User: The target is small ribosomal subunit protein bS16 from the PVC group: MVRIRLKRVGGKNEPRFRLVVADIRHQRDGNFIEEVGSYNPVKNERNIRMDRIEYWLSKGAKPSETVQSMINYARKQAGKTDAAAVQPKAEAEKKEEKKEEKKS
The starting nanobody is: ELQLVESGGGLVQAGGSLTVSCAASGSDIDIPIMGWSRQAPGKERELVAEIFGTGMIDYADTVKGRFTISRDNAKNTLYLQMNSLKPEDTAMYYCAAHAVYYDADDPQRYWGQGTQVTVSG

The predicted pose of the binder on its target:
Amino acid sequence: MVRIRLKRVGGKNEPRFRLVVADIRHQRDGNFIEEVGSYNPVKNERNIRMDRIEYWLSKGAKPSETVQSMINYARKQAGKTDAAAVQPKAEAEKKEEKKEEKKS
Amino acid sequence: ELQLVESGGGLVQAGGSLTVSCAASGSDIDIPIMGWSRQAPGKERELVAEIFGTGMIDYADTVKGRFTISRDNAKNTLYLQMNSLKPEDTAMYYCAAHAVYYDADDPQRYWGQGTQVTVSG
Repeated sequence: MVRIRLKRVGGKNEPRFRLVVADIRHQRDGNFIEEVGSYNPVKNERNIRMDRIEYWLSKGAKPSETVQSMINYARKQAGKTDAAAVQPKAEAEKKEEKKEEKKS
Repeated sequence: ELQLVESGGGLVQAGGSLTVSCAASGSDIDIPIMGWSRQAPGKERELVAEIFGTGMIDYADTVKGRFTISRDNAKNTLYLQMNSLKPEDTAMYYCAAHAVYYDADDPQRYWGQGTQVTVSG
């Protein structure tokens, strides 16, 4: 079973999060399949890869309640501009290499 | 253990204003997202407003322009200023917090017990 959840990466009193797609059977090791965004509530910075999130949702991934709130927010922002979707400019991808960084 | 305690509900006439608040208390916990939801009799609970950190805010269309959410992170207190109230705003208002203890990764959503807002007239 695949889930979309937050992973805390910040220190004490400095919360920062990555949005990750993870298999529930491997969650205890901190491993994940893909990073699909980031969130820094202290600096009000958010990078959501909605194309990647929609892909995983279409594959049956289950978002946590917190991720669902973030998805709902992002969808409302997109809905505010959906009338101009004749030439979608998908500038949401980051071209960072998603290399296998973990072995075992 | 995280506790959410709402206050400030009451009876108000249509066109009036009311502020509800939610005090969050707990140790060794981060709360990246807070918000307000409401449930009218016979209806499902619906999102009213959410605040991400201190700056990104989402309002339900039915309250936009009338309600203002804000948050004091130093006190972990959430506010909802409600202006131009209508009878349709009558509901139990629930505080929500997406919170994570320092020894965990994934935030969980916690609810308060709610505070009643009744708009007459």
Where do they meet?

Expert: Every structure and binding effect here is a computed prediction, not a measurement. Numbering is sequential along each chain, with no antibody scheme.

CDR1 lies against target Pro15, Phe17 and Pro41. CDR2 covers target Tyr39, Asn44, Arg46 and the helix bearing Met70 and Tyr73. CDR3 follows the target's basic strand from Arg5 to Arg8 and also reaches its Glu65 and Thr66.

User: What happens if the nanobody changes threonine 54 to valine, aspartate 105 to lysine and arginine 109 to glycine?

Expert: Thr54 hydrogen-bonds to target Asn44, Asp105 pairs backbones with target Arg8, and Arg109 forms a salt bridge with target Glu65. The variant is predicted to be strongly deleterious. No reliable complex emerges; lost polar bonds and a lysine facing a basic strand could both contribute.

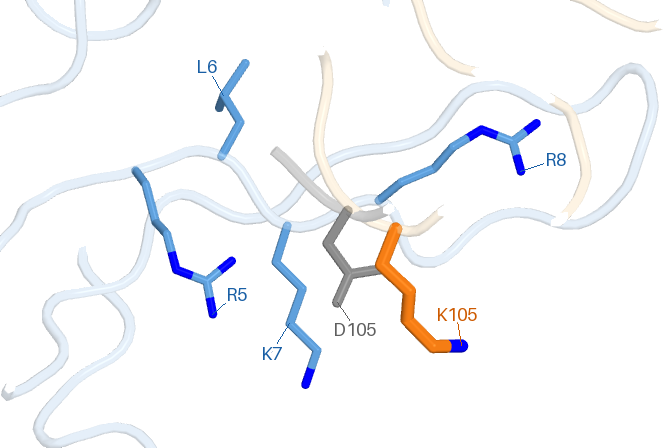
Aspartate 105 to lysine near target Arg5, Lys7 and Arg8, with the old side chain gray, the new one orange and target residues blue. Only one of the repeated predictions is pictured each time, with dashes for its possible hydrogen bonds; the text follows the consensus of the predictions, so the two can differ.

User: And aspartate 106 to glutamate?

Expert: Asp106 rests against target Arg5 and hydrogen-bonds to the backbone of target Leu6. Predicted affinity increases, making this the baseline. Glu106 forms a salt bridge with target Arg3, probably thanks to its longer reach, and binder Asp105 gains one with target Arg5.

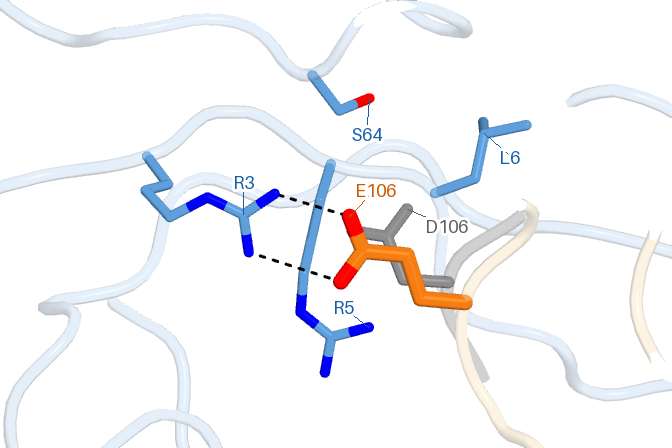
Aspartate 106 to glutamate beside target Arg3, Arg5 and Leu6.

User: What about aspartate 30 to leucine?

Expert: In the baseline, Asp30 touches target Pro15 and pairs with target Arg8. The swap is expected to hurt. Leucine contacts target Pro15 and Phe17, which apparently does not repay the lost salt bridge.

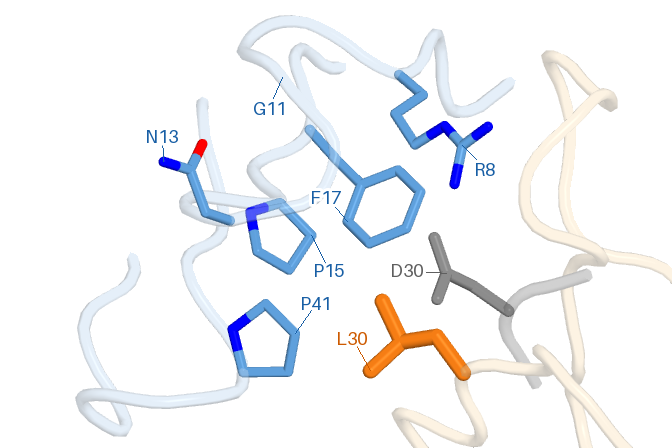
Aspartate 30 to leucine near target Arg8, Pro15 and Phe17.

User: Phenylalanine 52 to tryptophan with threonine 54 to aspartate?

Expert: Phe52 sits against target Ser69, Met70 and Tyr73, while Thr54 now only grazes target Pro41, Val42 and Asn44. This pair comes out behind in the prediction. Asp54 bridges to target Arg46, and Trp52 gains target Tyr39 and Arg46 but leaves Tyr73. Lost contacts, including binder Asp61's salt bridge to target Lys76, may outweigh the gains.

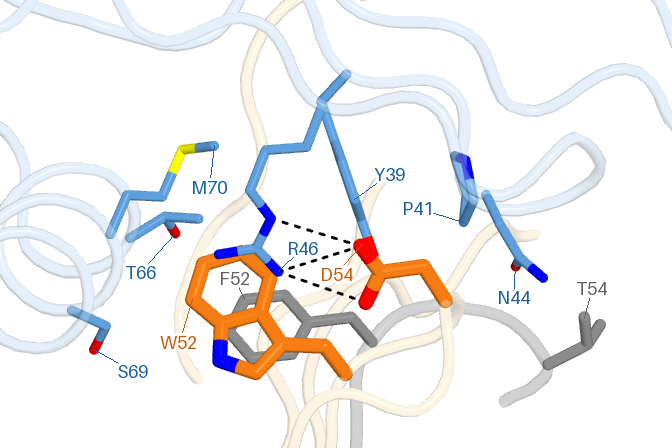
Phenylalanine 52 to tryptophan and threonine 54 to aspartate among target Tyr39, Arg46 and Met70.

User: Phenylalanine 52 to arginine with glycine 53 to aspartate?

Expert: Phe52 covers the target helix, and Gly53's backbone bonds to target Tyr39. The combination is computed to be highly unfavorable. The nanobody cannot be placed with confidence, perhaps because two charges land on a largely hydrophobic patch.

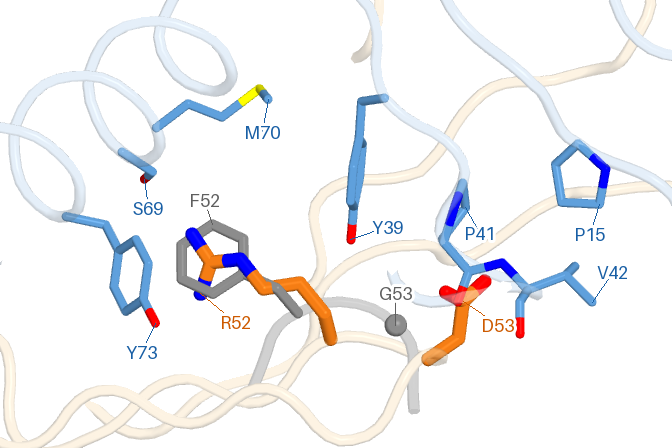
Phenylalanine 52 to arginine and glycine 53 to aspartate, overlaid on the earlier pose near target Tyr39, Met70 and Tyr73.

User: How about glutamate 106 to aspartate plus proline 107 to phenylalanine?

Expert: Glu106 pairs with target Arg3, and Pro107 nestles against target Leu6, Phe17 and Thr66. Predicted affinity decreases. Phe107 touches the same residues as proline, but Asp106 loses the salt bridge, which may be explanation enough.

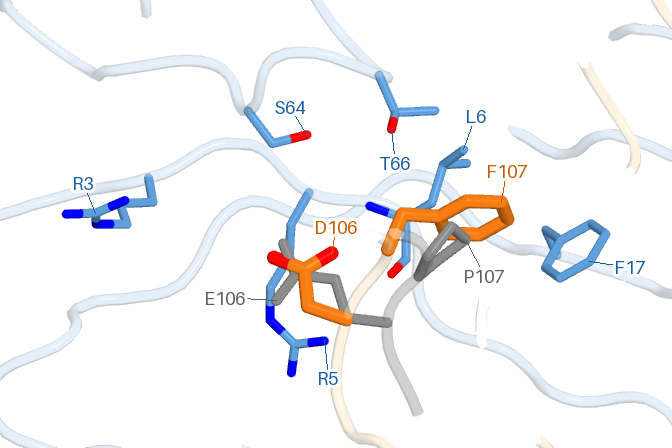
Proline 107 to phenylalanine and glutamate 106 to aspartate near target Arg3, Leu6 and Phe17.

User: And tyrosine 101 to tryptophan with glutamate 106 to aspartate?

Expert: Tyr101 only brushes target Arg8, whereas Glu106 holds target Arg3. The variant is predicted to be deleterious. Trp101 stays just as peripheral, so the shorter acid's lost salt bridge is the likelier cause.

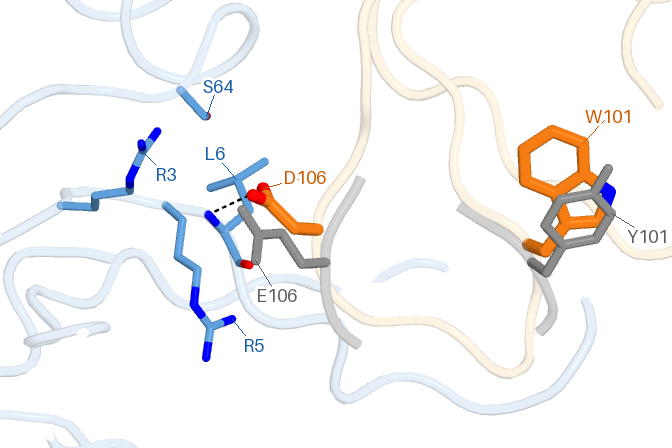
Glutamate 106 to aspartate and tyrosine 101 to tryptophan, with target Arg3, Arg5 and Leu6.

User: What does proline 32 to leucine do?

Expert: Pro32 fits against target Phe17 and Pro41, its backbone bonding to target Tyr39. Predicted affinity decreases sharply. There is no dependable pose to inspect, but proline's compact, rigid ring may shape CDR1 for this surface.

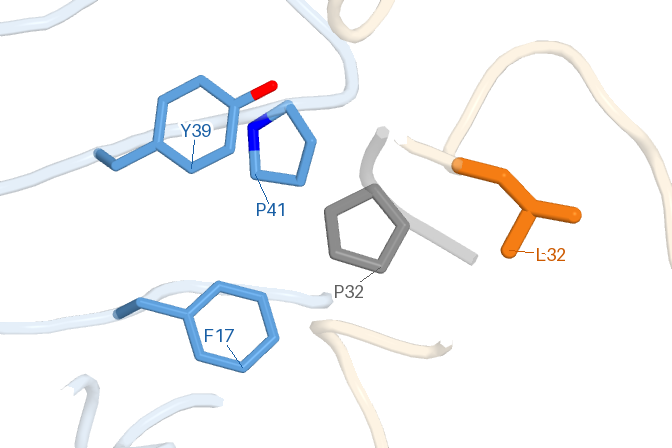
Proline 32 to leucine beside target Phe17, Tyr39 and Pro41.

User: Histidine 98 to glutamine and aspartate 105 to glutamine?

Expert: His98 touches target Glu65 and hydrogen-bonds to target Thr66; Asp105 engages target Arg5, Lys7 and Arg8. Together the swaps are expected to hurt badly. The binding mode becomes uncertain, and losing either the ring or the negative charge could be responsible.

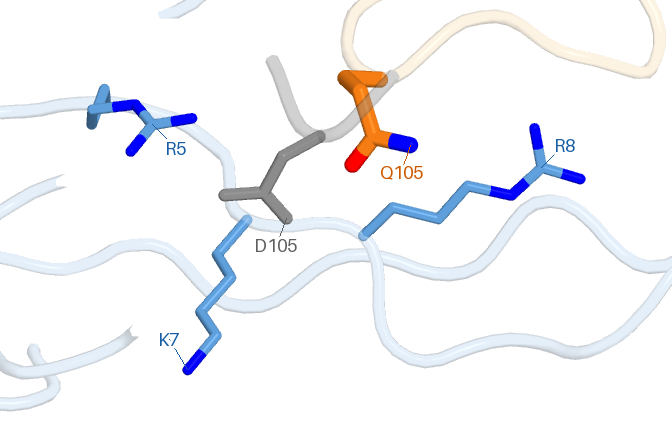
Aspartate 105 to glutamine near target Arg5, Lys7 and Arg8.

User: What about proline 32 to glycine?

Expert: This removes the ring lying against target Phe17 and Pro41. It comes out far behind in the prediction, with no trustworthy complex. Since larger and smaller replacements both fare poorly, proline's particular shape or stiffness probably matters.

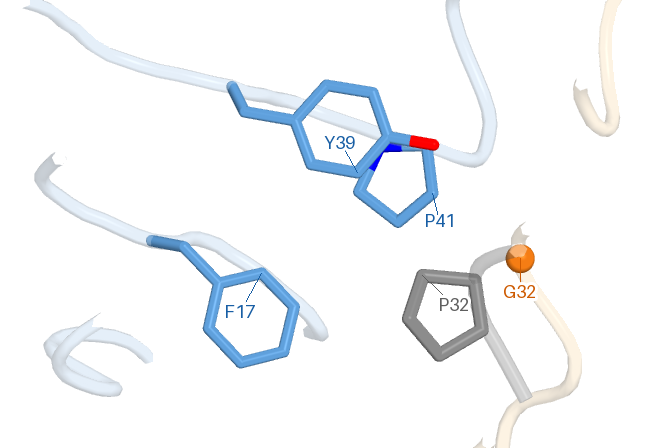
Proline 32 to glycine beside target Phe17, Tyr39 and Pro41.

User: Histidine 98 to tyrosine with tyrosine 102 to aspartate?

Expert: His98 bonds to target Thr66, while Tyr102 lies along target Arg8 and Lys12 and bonds to Asn13. The pair is computed to be very unfavorable. No convincing pose results; crowding at position 98 or lost aromatic surface at 102 might explain it.

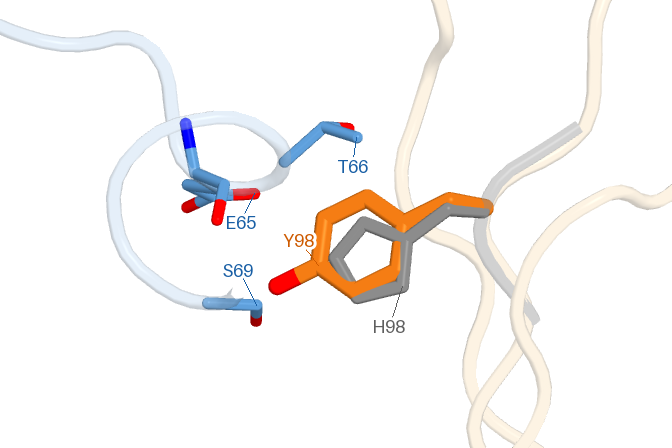
Histidine 98 to tyrosine, overlaid on the earlier pose near target Glu65, Thr66 and Ser69.

User: Glycine 53 to methionine with threonine 54 to aspartate?

Expert: Gly53 offers only a backbone bond to target Tyr39, and Thr54 makes little contact. This variant is predicted to be beneficial and becomes the baseline. Met53 settles against target Pro15 and Pro41, while Asp54 hydrogen-bonds to target Tyr39 and pairs with Arg46. Added hydrophobic contact and charge pairing plausibly outweigh the contacts that binder Pro32 and Phe52 give up.

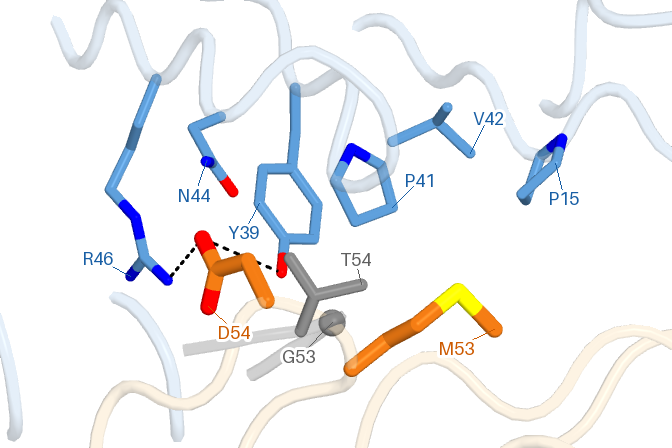
Glycine 53 to methionine and threonine 54 to aspartate among target Pro15, Tyr39, Pro41 and Arg46.

User: Aspartate 30 to leucine together with phenylalanine 52 to tryptophan?

Expert: Asp30 pairs with target Arg8, and Phe52 now contacts target Arg46, Met70 and Tyr73. Predicted affinity decreases greatly. Leu30 keeps only target Pro15, Trp52 meets only target Ser69, and binder Asp54 loses target Tyr39. Both loops seem to lose their grip.

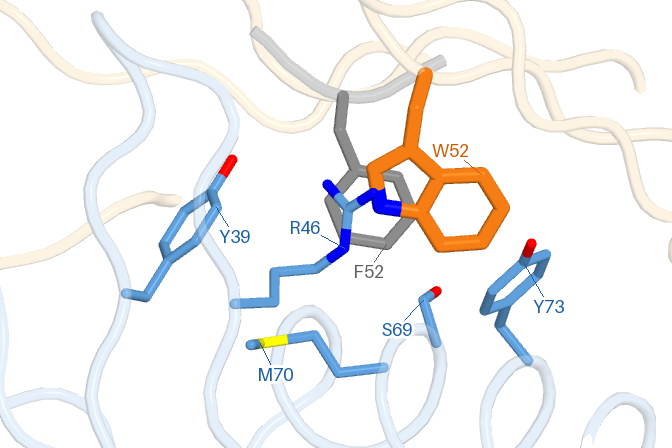
Phenylalanine 52 to tryptophan near target Arg46, Ser69, Met70 and Tyr73.

User: Phenylalanine 52 to tryptophan, methionine 56 to proline and isoleucine 57 to tyrosine?

Expert: Phe52 lies against target Arg46, Met70 and Tyr73; Met56 touches that tyrosine, and Ile57 skims it. The trio comes out ahead in the prediction and is the new baseline. Trp52 keeps phenylalanine's partners and adds target Tyr39, Pro56 contacts target Arg46 and Tyr73, and Tyr57 remains marginal. The backbones of binder Met53 and Asp54 also bond to target Tyr39. Proline may shape the loop to accommodate tryptophan, though no swap can be credited separately.

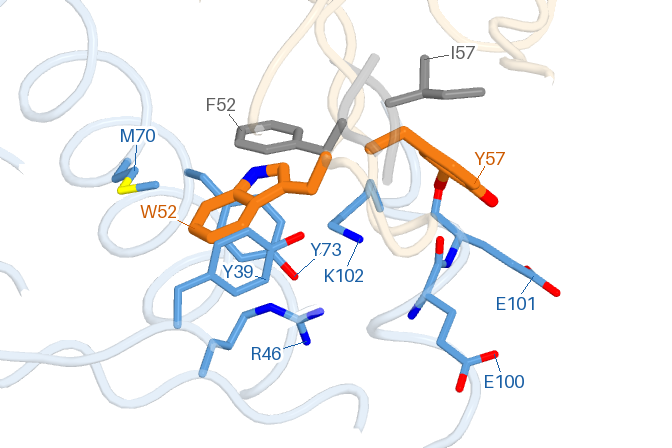
Phenylalanine 52 to tryptophan and isoleucine 57 to tyrosine, with target Tyr39, Arg46, Met70 and Tyr73.

User: Proline 56 to glutamine, tyrosine 59 to asparagine and aspartate 105 to tryptophan?

Expert: Pro56 touches target Arg46 and Tyr73, Tyr59's backbone bonds to target Lys76, and Asp105 pairs with target Arg5. These swaps are expected to hurt severely. The nanobody shifts: Gln56 bonds to target Tyr73, Asn59 keeps the backbone bond, and Trp105 contacts target Arg5, Lys7 and Val20. The salt bridges to target Arg3 and Arg5 both vanish, a likely part of the cost.

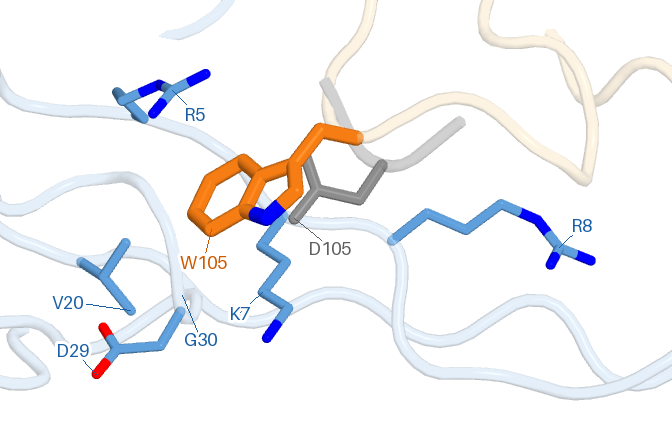
Aspartate 105 to tryptophan near target Arg5, Lys7, Arg8 and Val20.

User: Aspartate 30 to valine, proline 32 to phenylalanine and tyrosine 102 to valine?

Expert: Asp30 and Tyr102 both engage target Arg8, and Pro32 meets target Phe17 and Tyr39. The variant is computed to be strongly unfavorable, and its placement is unresolved. Judging by the earlier single swaps, losing the proline might suffice.

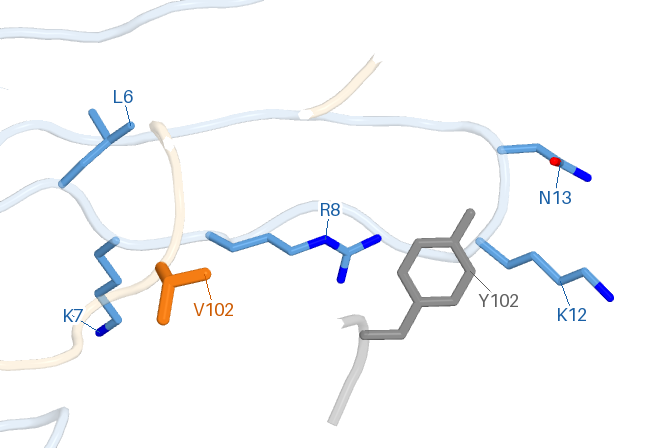
Tyrosine 102 to valine, overlaid on the earlier pose near target Arg8, Lys12 and Asn13.

User: And methionine 53 to glycine?

Expert: Met53 contacts target Pro15 and Pro41, with a backbone bond to target Tyr39. The swap is predicted to be highly deleterious. Glycine hardly reaches that tyrosine, and binder Asp54 loses its hydrogen bonds to it. This suggests methionine both fills space and positions its neighbor.

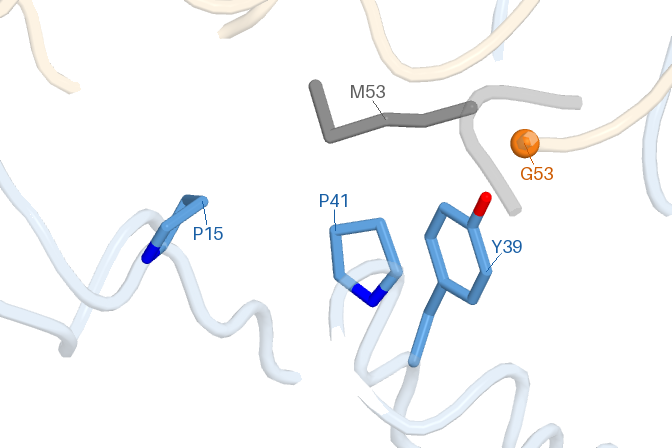
Methionine 53 to glycine beside target Pro15, Tyr39 and Pro41.

User: Which design is best overall?

Expert: The one carrying Trp52, Met53, Asp54, Pro56, Tyr57 and Glu106. It comes out far ahead of the start in the prediction, with a confidently modelled interface.

Its sequence is: ELQLVESGGGLVQAGGSLTVSCAASGSDIDIPIMGWSRQAPGKERELVAEIWMDGPYDYADTVKGRFTISRDNAKNTLYLQMNSLKPEDTAMYYCAAHAVYYDADEPQRYWGQGTQVTVSG

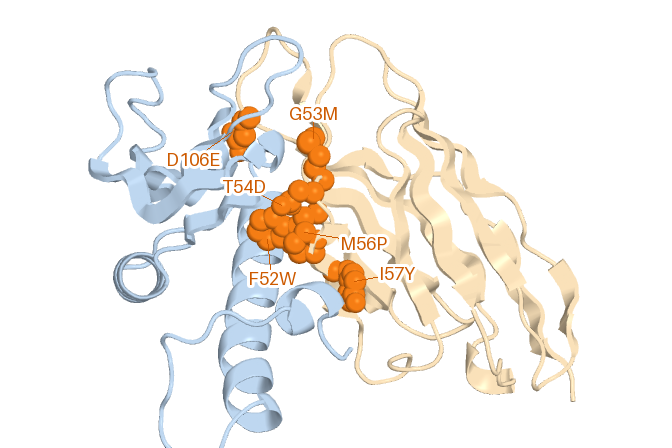
The whole final complex, with the target pale blue, the binder pale orange and side chains that differ from the start as orange spheres.

User: So what does this target want from a binder?

Expert: The predictions favor acids facing its arginines: binder Asp30 with target Arg8, Asp54 with target Arg46, Asp105 with target Arg5, and the longer Glu106 with target Arg3. They also favor close hydrophobic fit, with binder Pro32 against target Phe17, Met53 against target Pro15 and Pro41, and an aromatic at 52 over target Met70 and Tyr73. Tryptophan there is favored only alongside binder Pro56 and Tyr57.

Binder His98, Tyr102 and Arg109 look worth keeping, though they change only in combinations. The predictions argue against replacing binder Pro32, stripping Met53 to glycine, shortening Glu106, charging positions 52 and 53 together, or trading a salt-bridging acid for hydrophobic bulk.